# Mutating an antibody Fv against a DprA winged helix domain-containing protein

The target was a DprA winged helix domain-containing protein from Acidobacteriota, possibly a single domain of it.

Target sequence: MNRLAAGWKMTAAQENVDMLTTDAHITDWLQLIRAEYLEMPGLRLTESQVQRLWGLDPATSQALLAALLDVKFLKRTRHGAYMRTDVS

Starting Fv, with VH and VL each numbered sequentially: VH: QVQLQESGGGLVNLGGSMTLSCVASGFPFRRLAMSWVRQTPEKTLELVAAISSDGSDTYYPDTLKGRVTISRDNAKKTLYLQMSSLNFEDTALYYCARIGRAVGALTYWGQGTTVTVSS VL: DIELTQSPPSLPVSLGDQVSISCRSSQSLLGSDGDTYLHWYLQKPGQSPKLVIYKVSNRASGVPDRFSGSGSGTDFTLKISRVAAEDLGLYFCSQQQDLVSTFGSGTKLEIK

Backbone model:
Amino acid sequence: MNRLAAGWKMTAAQENVDMLTTDAHITDWLQLIRAEYLEMPGLRLTESQVQRLWGLDPATSQALLAALLDVKFLKRTRHGAYMRTDVS
Amino acid sequence: QVQLQESGGGLVNLGGSMTLSCVASGFPFRRLAMSWVRQTPEKTLELVAAISSDGSDTYYPDTLKGRVTISRDNAKKTLYLQMSSLNFEDTALYYCARIGRAVGALTYWGQGTTVTVSS
Amino acid sequence: DIELTQSPPSLPVSLGDQVSISCRSSQSLLGSDGDTYLHWYLQKPGQSPKLVIYKVSNRASGVPDRFSGSGSGTDFTLKISRVAAEDLGLYFCSQQQDLVSTFGSGTKLEIK
């Protein structure tokens, strides 16, 4: 079995640690990001602004925003920003 | 529910020292920068100190450097302000406030704790 | 250092009046990110300050639409179109750069 097909045992362990770290980070950051959008209803942020303002890597930012889209808390604007679905 | 509860104020002698505390709850305290802001008897607001979320960076106004120290304990969700060489101009209501990441503003302020410097 | 000059220091009003508060900065507040971190706080009698307007013109949650903010660069204005009793108190403009906050001297909105 080659590295690409089965993954590396060390790589699999690293991926599990990364997933656990990402889950802890996402939970914390989801609470914070939701709270800021609730406190500031007119907030509009692009993905790059989310990365910069919260100090997040692209993968974490994409996961957070995808989660908030999936539950229909946020929507995307035509200019690629994210805003609350219940705000015009 | 977000709460910031300041304590440690009171009457202190000229030249004395004191430590203020602020206990936070209802938000991820370890992820947000924090500030101490004071309101003088004339109602003027002044930044006293600020600290980054992990405590690695701090800010003090030049007029307060050397006698004020801000610190935090993220495990206890507590912010601290140590002041020494107190003078009459330090008489004020001291607020603990959090800095929002998205808006870059003081998005929540505690109730404040009063410091009165007397001779 | 950035200075904020706020005027007037006192605004005696009747309920229903339209009022404006001015905030002038000693230097441009336009950030390199294209945002302007100029904010307005209201401190009602006996209460802590609360954010009313953030980044020049955006209302915080629960702030009625009779509040509007405007301005750019060095000149900023808070307008209240029909003053209500719950609007009375002390207004501060403020700017934020990273950890550093500075405040205007305050404007007291009070009944004549």

All structures and binding effects described here were computed rather than measured.

## VL D33→E

In our computational screen, VL D33→E was predicted to strengthen binding. In CDR-L1, D33 had rested against target R52 and formed a salt bridge with it. Glutamate kept the bridge, and its extra methylene may have let the carboxylate meet the arginine more comfortably. This mutant became the reference.

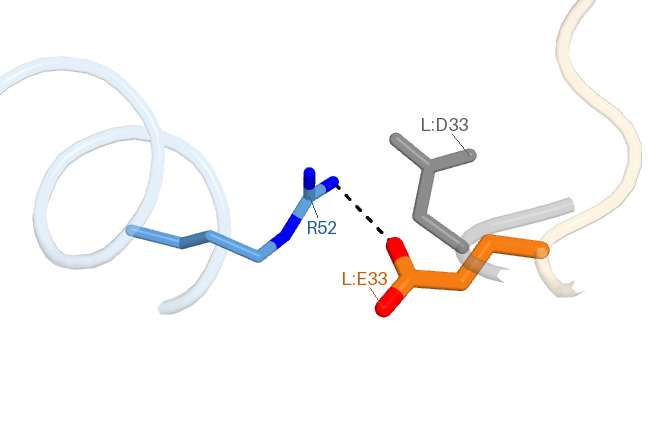
VL D33→E beside target R52, with the old side chain in gray, the new one in orange and the target in blue. Throughout, dashed lines are the polar contacts of just the one model drawn; the description keeps to bonds found in a majority of the models.

## VH V103→Q + VL Y54→K

Under VH V103→Q + VL Y54→K, the interface was predicted to become much weaker. Both V103, in CDR-H3, and Y54, in the framework, had lain against target M40, but the mutant could not be placed reliably on the target. Polar and charged groups plausibly made poor neighbors for methionine, although neither mutation could be blamed individually.

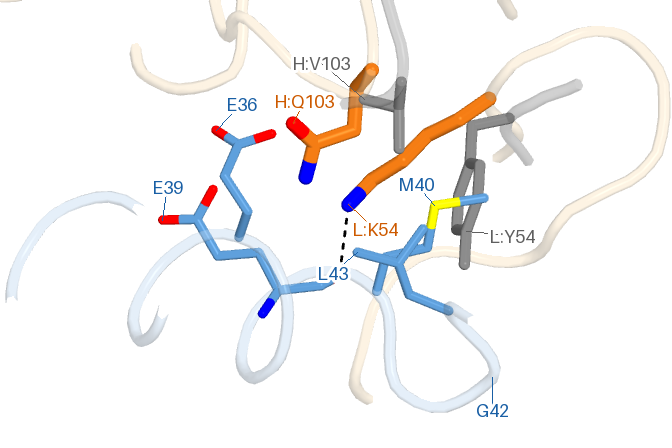
VH V103→Q + VL Y54→K, with target E36, E39, M40, G42 and L43.

## VH R30→G + VL D35→S

The computed effect of VH R30→G + VL D35→S on binding was strongly unfavorable. R30, in CDR-H1, had formed a salt bridge with target D28, whereas VL D35 had only grazed target R52. Neither replacement held a lasting contact, though VH R31 gained packing against target D28. The missing bridge was the likelier cost, but the mutations were not tested apart.

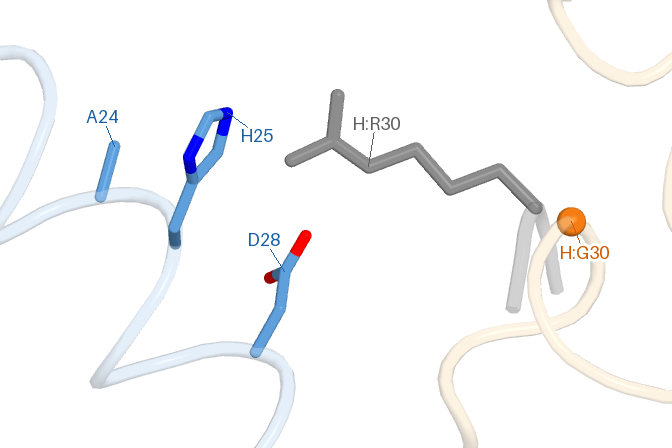
VH R30→G, with target A24, H25 and D28.

## VH G100→L

The screen predicted that VH G100→L would greatly weaken binding. This CDR-H3 glycine had scarcely reached target E36, while leucine lay against both E36 and E39. Next door, VH R101 lost its packing on target W29 and its hydrogen bond to the backbone of target W54. In these surroundings, the added bulk seemed to unsettle the loop.

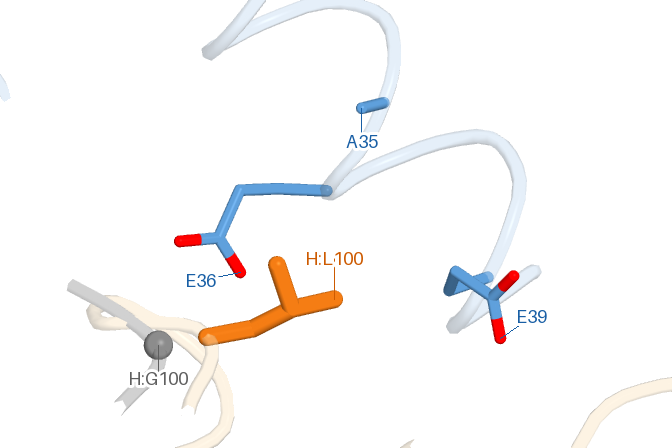
VH G100→L, with target A35, E36 and E39.

## VH R31→L

With VH R31→L, the modelled interface became stronger. The CDR-H1 arginine had made a hydrogen bond to target H25, a salt bridge with D28 and a packing contact with W29. Leucine gave up the polar bonds and settled against target D28, W29 and L32, suggesting that this largely hydrophobic patch suited a nonpolar partner.

The pose shifted, with VL Y54 gaining a hydrogen bond to the backbone of target G42 and VL L51 leaving target M40. The new reference carried VH L31 and VL E33.

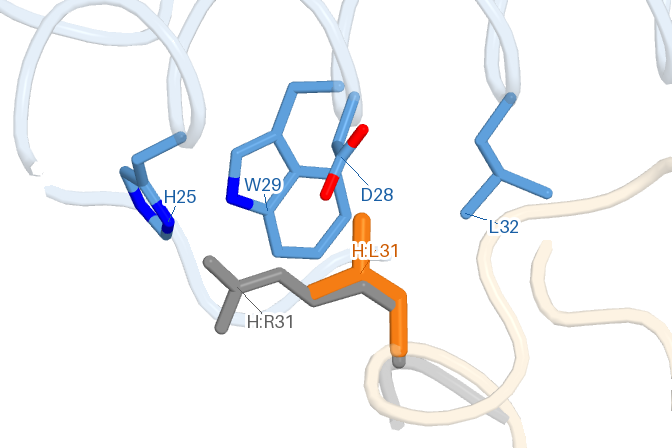
VH R31→L, with target H25, D28, W29 and L32.

## VH G100→L on the VH L31 background

On this reference, the predicted effect of VH G100→L was strongly unfavorable. Leucine again met target E36 and E39, and VH R101 again lost target W29. The shifted pose added backbone hydrogen bonds from VH G26 to target Q31 and from VH V103 to target E36, along with VH A102 packing on E36. These gains evidently did not offset the cost.

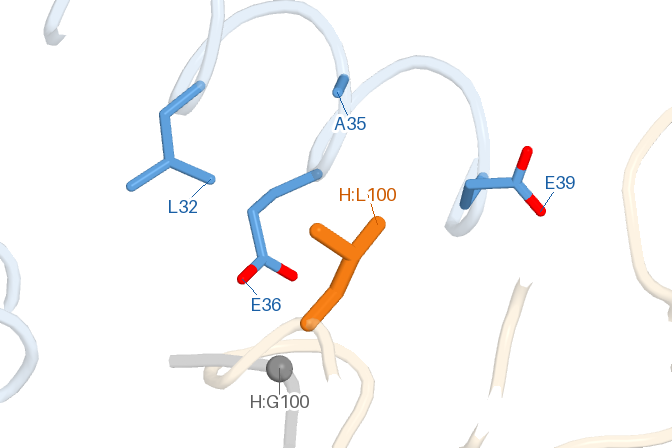
VH G100→L, with target L32, A35, E36 and E39.

## VL Y54→L

In the screen, VL Y54→L was predicted to leave binding about unchanged. Leucine preserved the tyrosine's packing on target M40 but could not hydrogen-bond to the G42 backbone. As the pose adjusted, VH A102 reached target L45, and VH G26 and V103 made backbone hydrogen bonds to target Q31 and E36, respectively. The hydroxyl thus appeared dispensable, but the reference kept Y54.

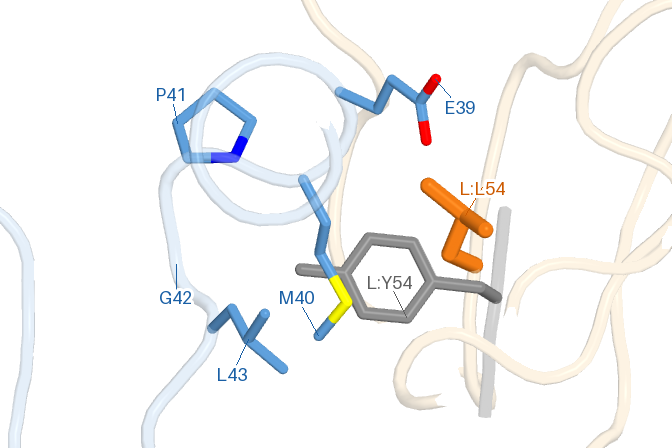
VL Y54→L, with target E39, M40, P41, G42 and L43.

## VH G100→L + VL E33→D

Under VH G100→L + VL E33→D, the computed interface became far weaker. L100 again lay on target E36 and E39, and the shorter acid at VL 33 lost touch with target R52. In the altered pose, VH R101 traded target W29 for L53, and VL Y54 lost its bond to target G42. Because G100→L alone had fared badly, the reversion's share was unclear.

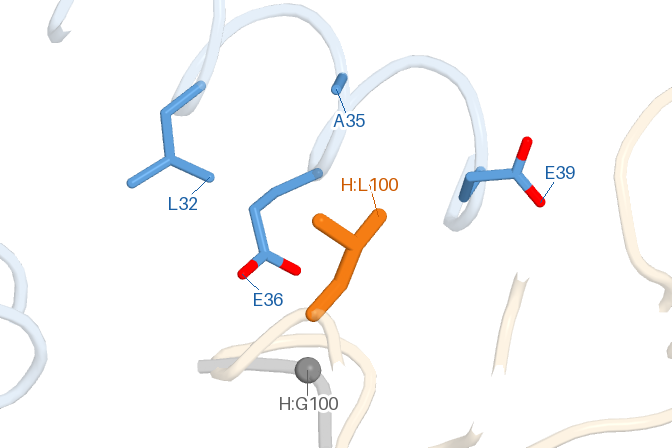
VH G100→L, with target L32, A35, E36 and E39.

## VH R101→Q

The modelled effect of VH R101→Q on binding was unfavorable. This CDR-H3 arginine had lain against target W29 and W54 and hydrogen-bonded to the backbone of L53 and W54. Glutamine retained only the W54 packing and the bond from its own backbone to target E36. The pose moved, and VL Y54 lost its bond to target G42. Arginine's reach and charge probably suited the exposed carbonyls at the end of the target helix.

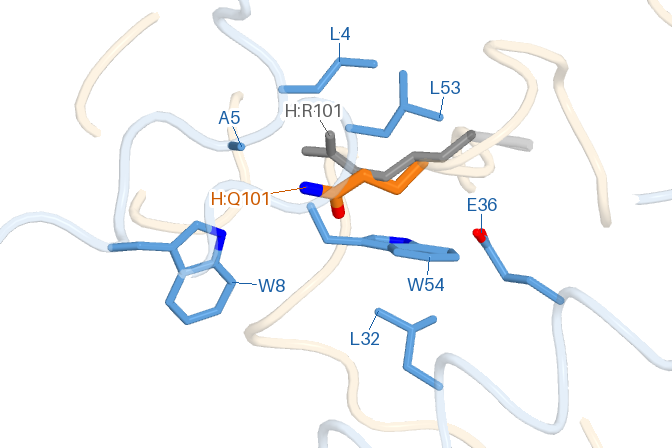
VH R101→Q, with target residues including L32, E36, L53 and W54.

## VH L32→V

VH L32→V was predicted to make little difference to binding. Despite a change in pose, the smaller CDR-H1 side chain still touched target L32, as the leucine had. Either aliphatic residue seemed adequate, and the reference was retained.

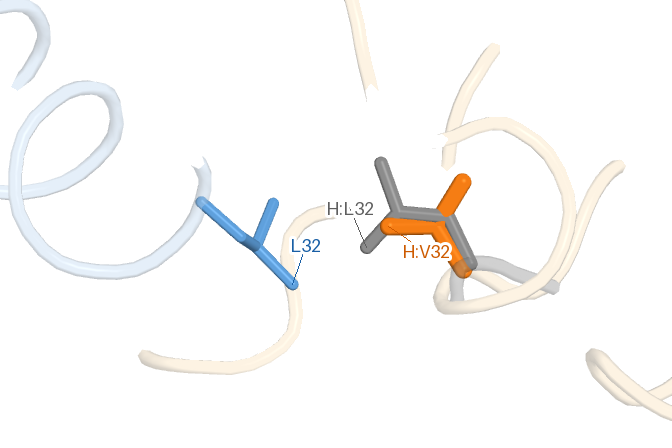
VH L32→V beside target L32.

## VH D57→E

With VH D57→E, the predicted interface became neither appreciably stronger nor weaker. The pose shifted, but neither acid at this CDR-H2 position engaged the target consistently, so the extra length had no evident use.

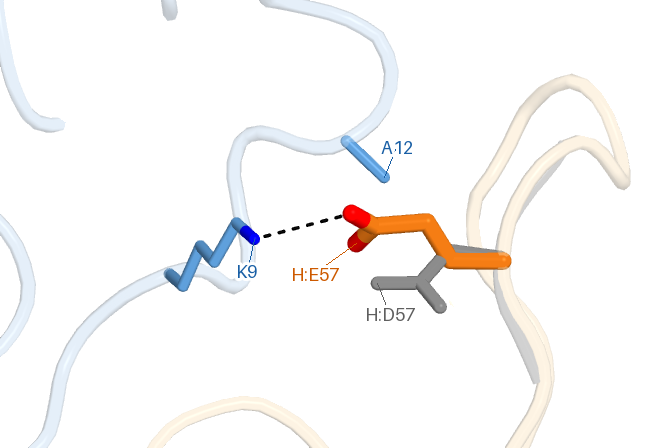
VH D57→E, with target K9 and A12 and the old binder laid onto the new pose.

## VL Y54→M

The computed effect of VL Y54→M on binding was essentially nil. Like leucine, methionine kept the contact with target M40 and gave up the bond to G42. In the shifted pose, VL K55 also reached M40, and the backbone bonds of VH G26 and V103 reappeared. Nonpolar contact again seemed sufficient here, and the reference stood.

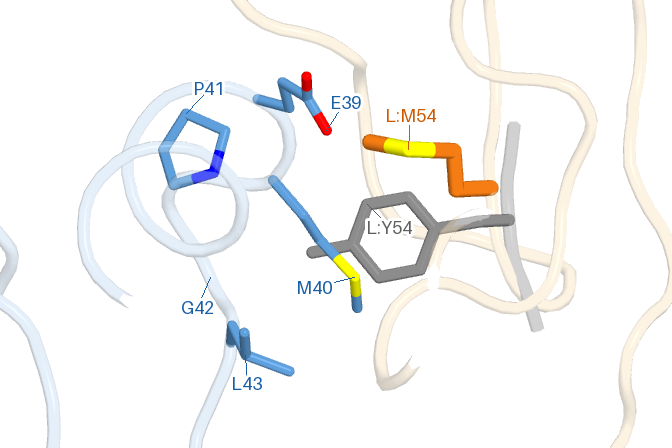
VL Y54→M, with target E39, M40, P41, G42 and L43.

## VH R98→G + VL S61→T

In our screen, VH R98→G + VL S61→T was predicted to weaken binding severely. R98, in CDR-H3, had formed a salt bridge with target E39. S61, in CDR-L2, had bonded to E39 backbone to backbone and nestled against E39 and P41. No dependable binding arrangement emerged for the mutant. Lost charge pairing, crowding by threonine's methyl group, or both could have been responsible.

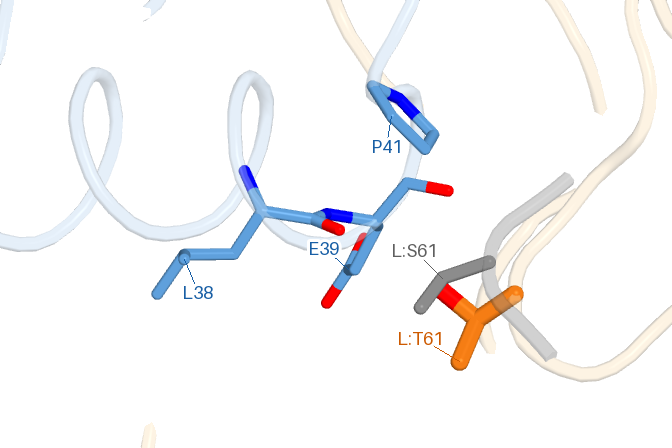
VL S61→T, with target L38, E39 and P41 and the mutant laid onto the earlier design's pose.

## VH G26→D + VH R101→D

Under VH G26→D + VH R101→D, the modelled interface became much weaker. CDR-H1 position 26 only brushed target Q31, before and after. D101 contacted target L53 and W54 and kept hydrogen bonds to W54 and E36, but it lost W29 and brought a negative charge close to E36. The pose moved, and VH A102 parted from target W54. Repulsion was a plausible cause, though a contribution from G26→D could not be excluded.

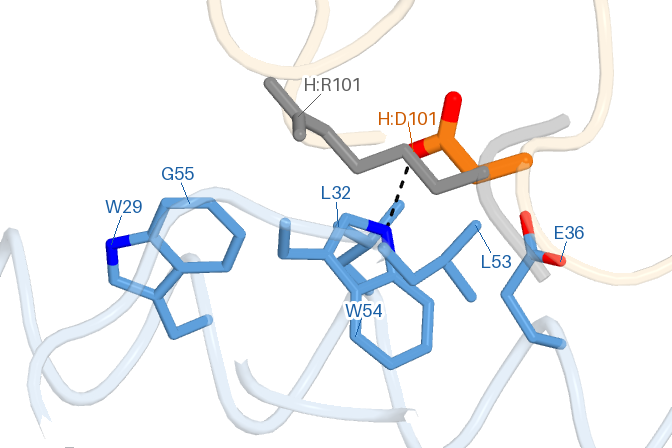
VH R101→D, with target W29, L32, E36, L53, W54 and G55.

## VH G100→L + VL Y54→L

The predicted effect of VH G100→L + VL Y54→L on binding was favorable. L100 now reached target A35 as well as E36 and E39, while VL L54 kept target M40 without the bond to G42. In the new pose, VH R101 exchanged target W29 for L53, VH A102 gained target E36 and L45, and VL S61 stopped packing on target E39.

On the same reference, G100→L alone had been predicted to be very harmful and Y54→L neutral, so the gain belonged to the pair. The smaller VL residue may have allowed a pose that accommodated L100, although the contacts did not establish this. Both mutations joined the reference.

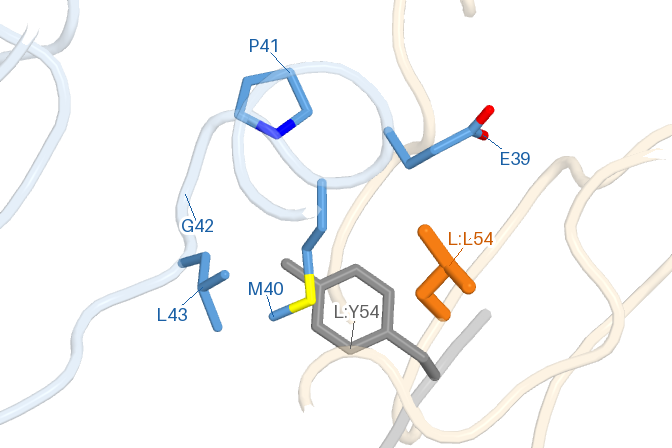
VL Y54→L, with target E39, M40, P41, G42 and L43.

## VH P28→Y

The screen predicted that VH P28→Y would greatly weaken binding. This CDR-H1 proline had fitted against target D28, Q31 and L32, but tyrosine missed L32. Farther away, VH V103 lost target M40 and VL S61 lost its backbone bond to target E39. The compact, rigid proline had probably helped seat the Fv in a way the large aromatic could not.

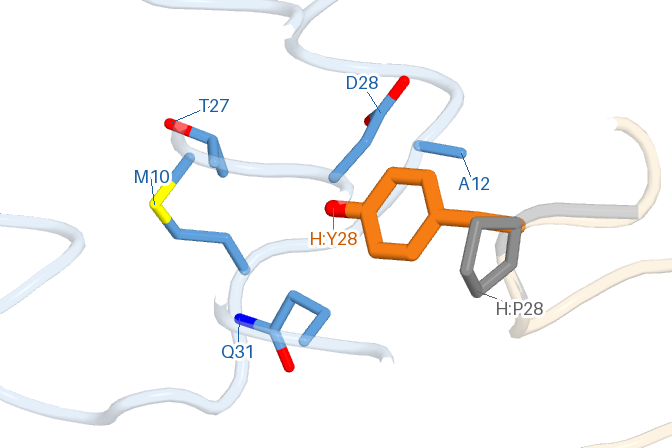
VH P28→Y, with target M10, A12, T27, D28 and Q31 and the old binder laid onto the new pose.

## What the target wants from a binder

The best design carried VH R31→L + VH G100→L + VL D33→E + VL Y54→L. It was predicted to bind far better than the starting Fv, through a confidently modelled interface.

Final sequence: VH: QVQLQESGGGLVNLGGSMTLSCVASGFPFRLLAMSWVRQTPEKTLELVAAISSDGSDTYYPDTLKGRVTISRDNAKKTLYLQMSSLNFEDTALYYCARILRAVGALTYWGQGTTVTVSS VL: DIELTQSPPSLPVSLGDQVSISCRSSQSLLGSEGDTYLHWYLQKPGQSPKLVILKVSNRASGVPDRFSGSGSGTDFTLKISRVAAEDLGLYFCSQQQDLVSTFGSGTKLEIK

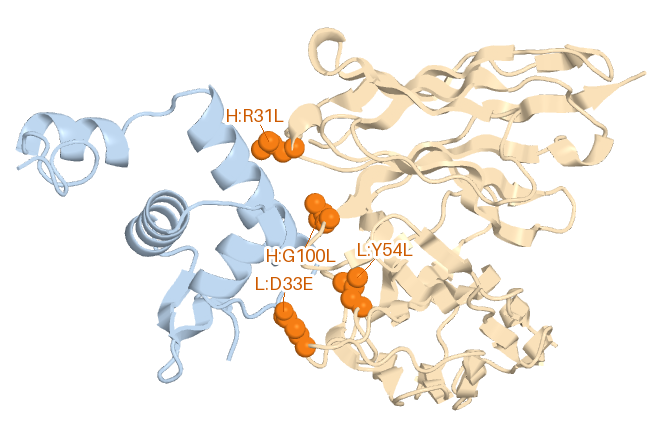
The final complex, with the target in pale blue, the Fv in pale orange and the side chains that differ from the start as orange spheres.

The predictions favored nonpolar contact in two regions. Target D28, W29, Q31 and L32 were best met by proline at VH 28, leucine at VH 31 and leucine or valine at VH 32. Target M40 suited VH V103 and a hydrophobic residue at VL 54. Between these regions, leucine at VH 100 covered target A35, E36 and E39, but was favored only together with VL L54.

Complementary charges accompanied this packing: VL E33 with target R52, VH R30 with target D28 and VH R98 with target E39, though those two arginines were changed only in double mutants. Arginine was also preferred at VH 101, beside target L53. The backbone of VH 101–103 bonded to target E36, and that of VL S61 to target E39.

The predictions argued against a bulky aromatic at VH 28, glutamine at VH 101, and leucine at VH 100 with tyrosine still at VL 54. With less certainty about the individual mutations, they also discouraged polar replacements around target M40, an acid beside target E36 and removal of the salt-bridging arginines.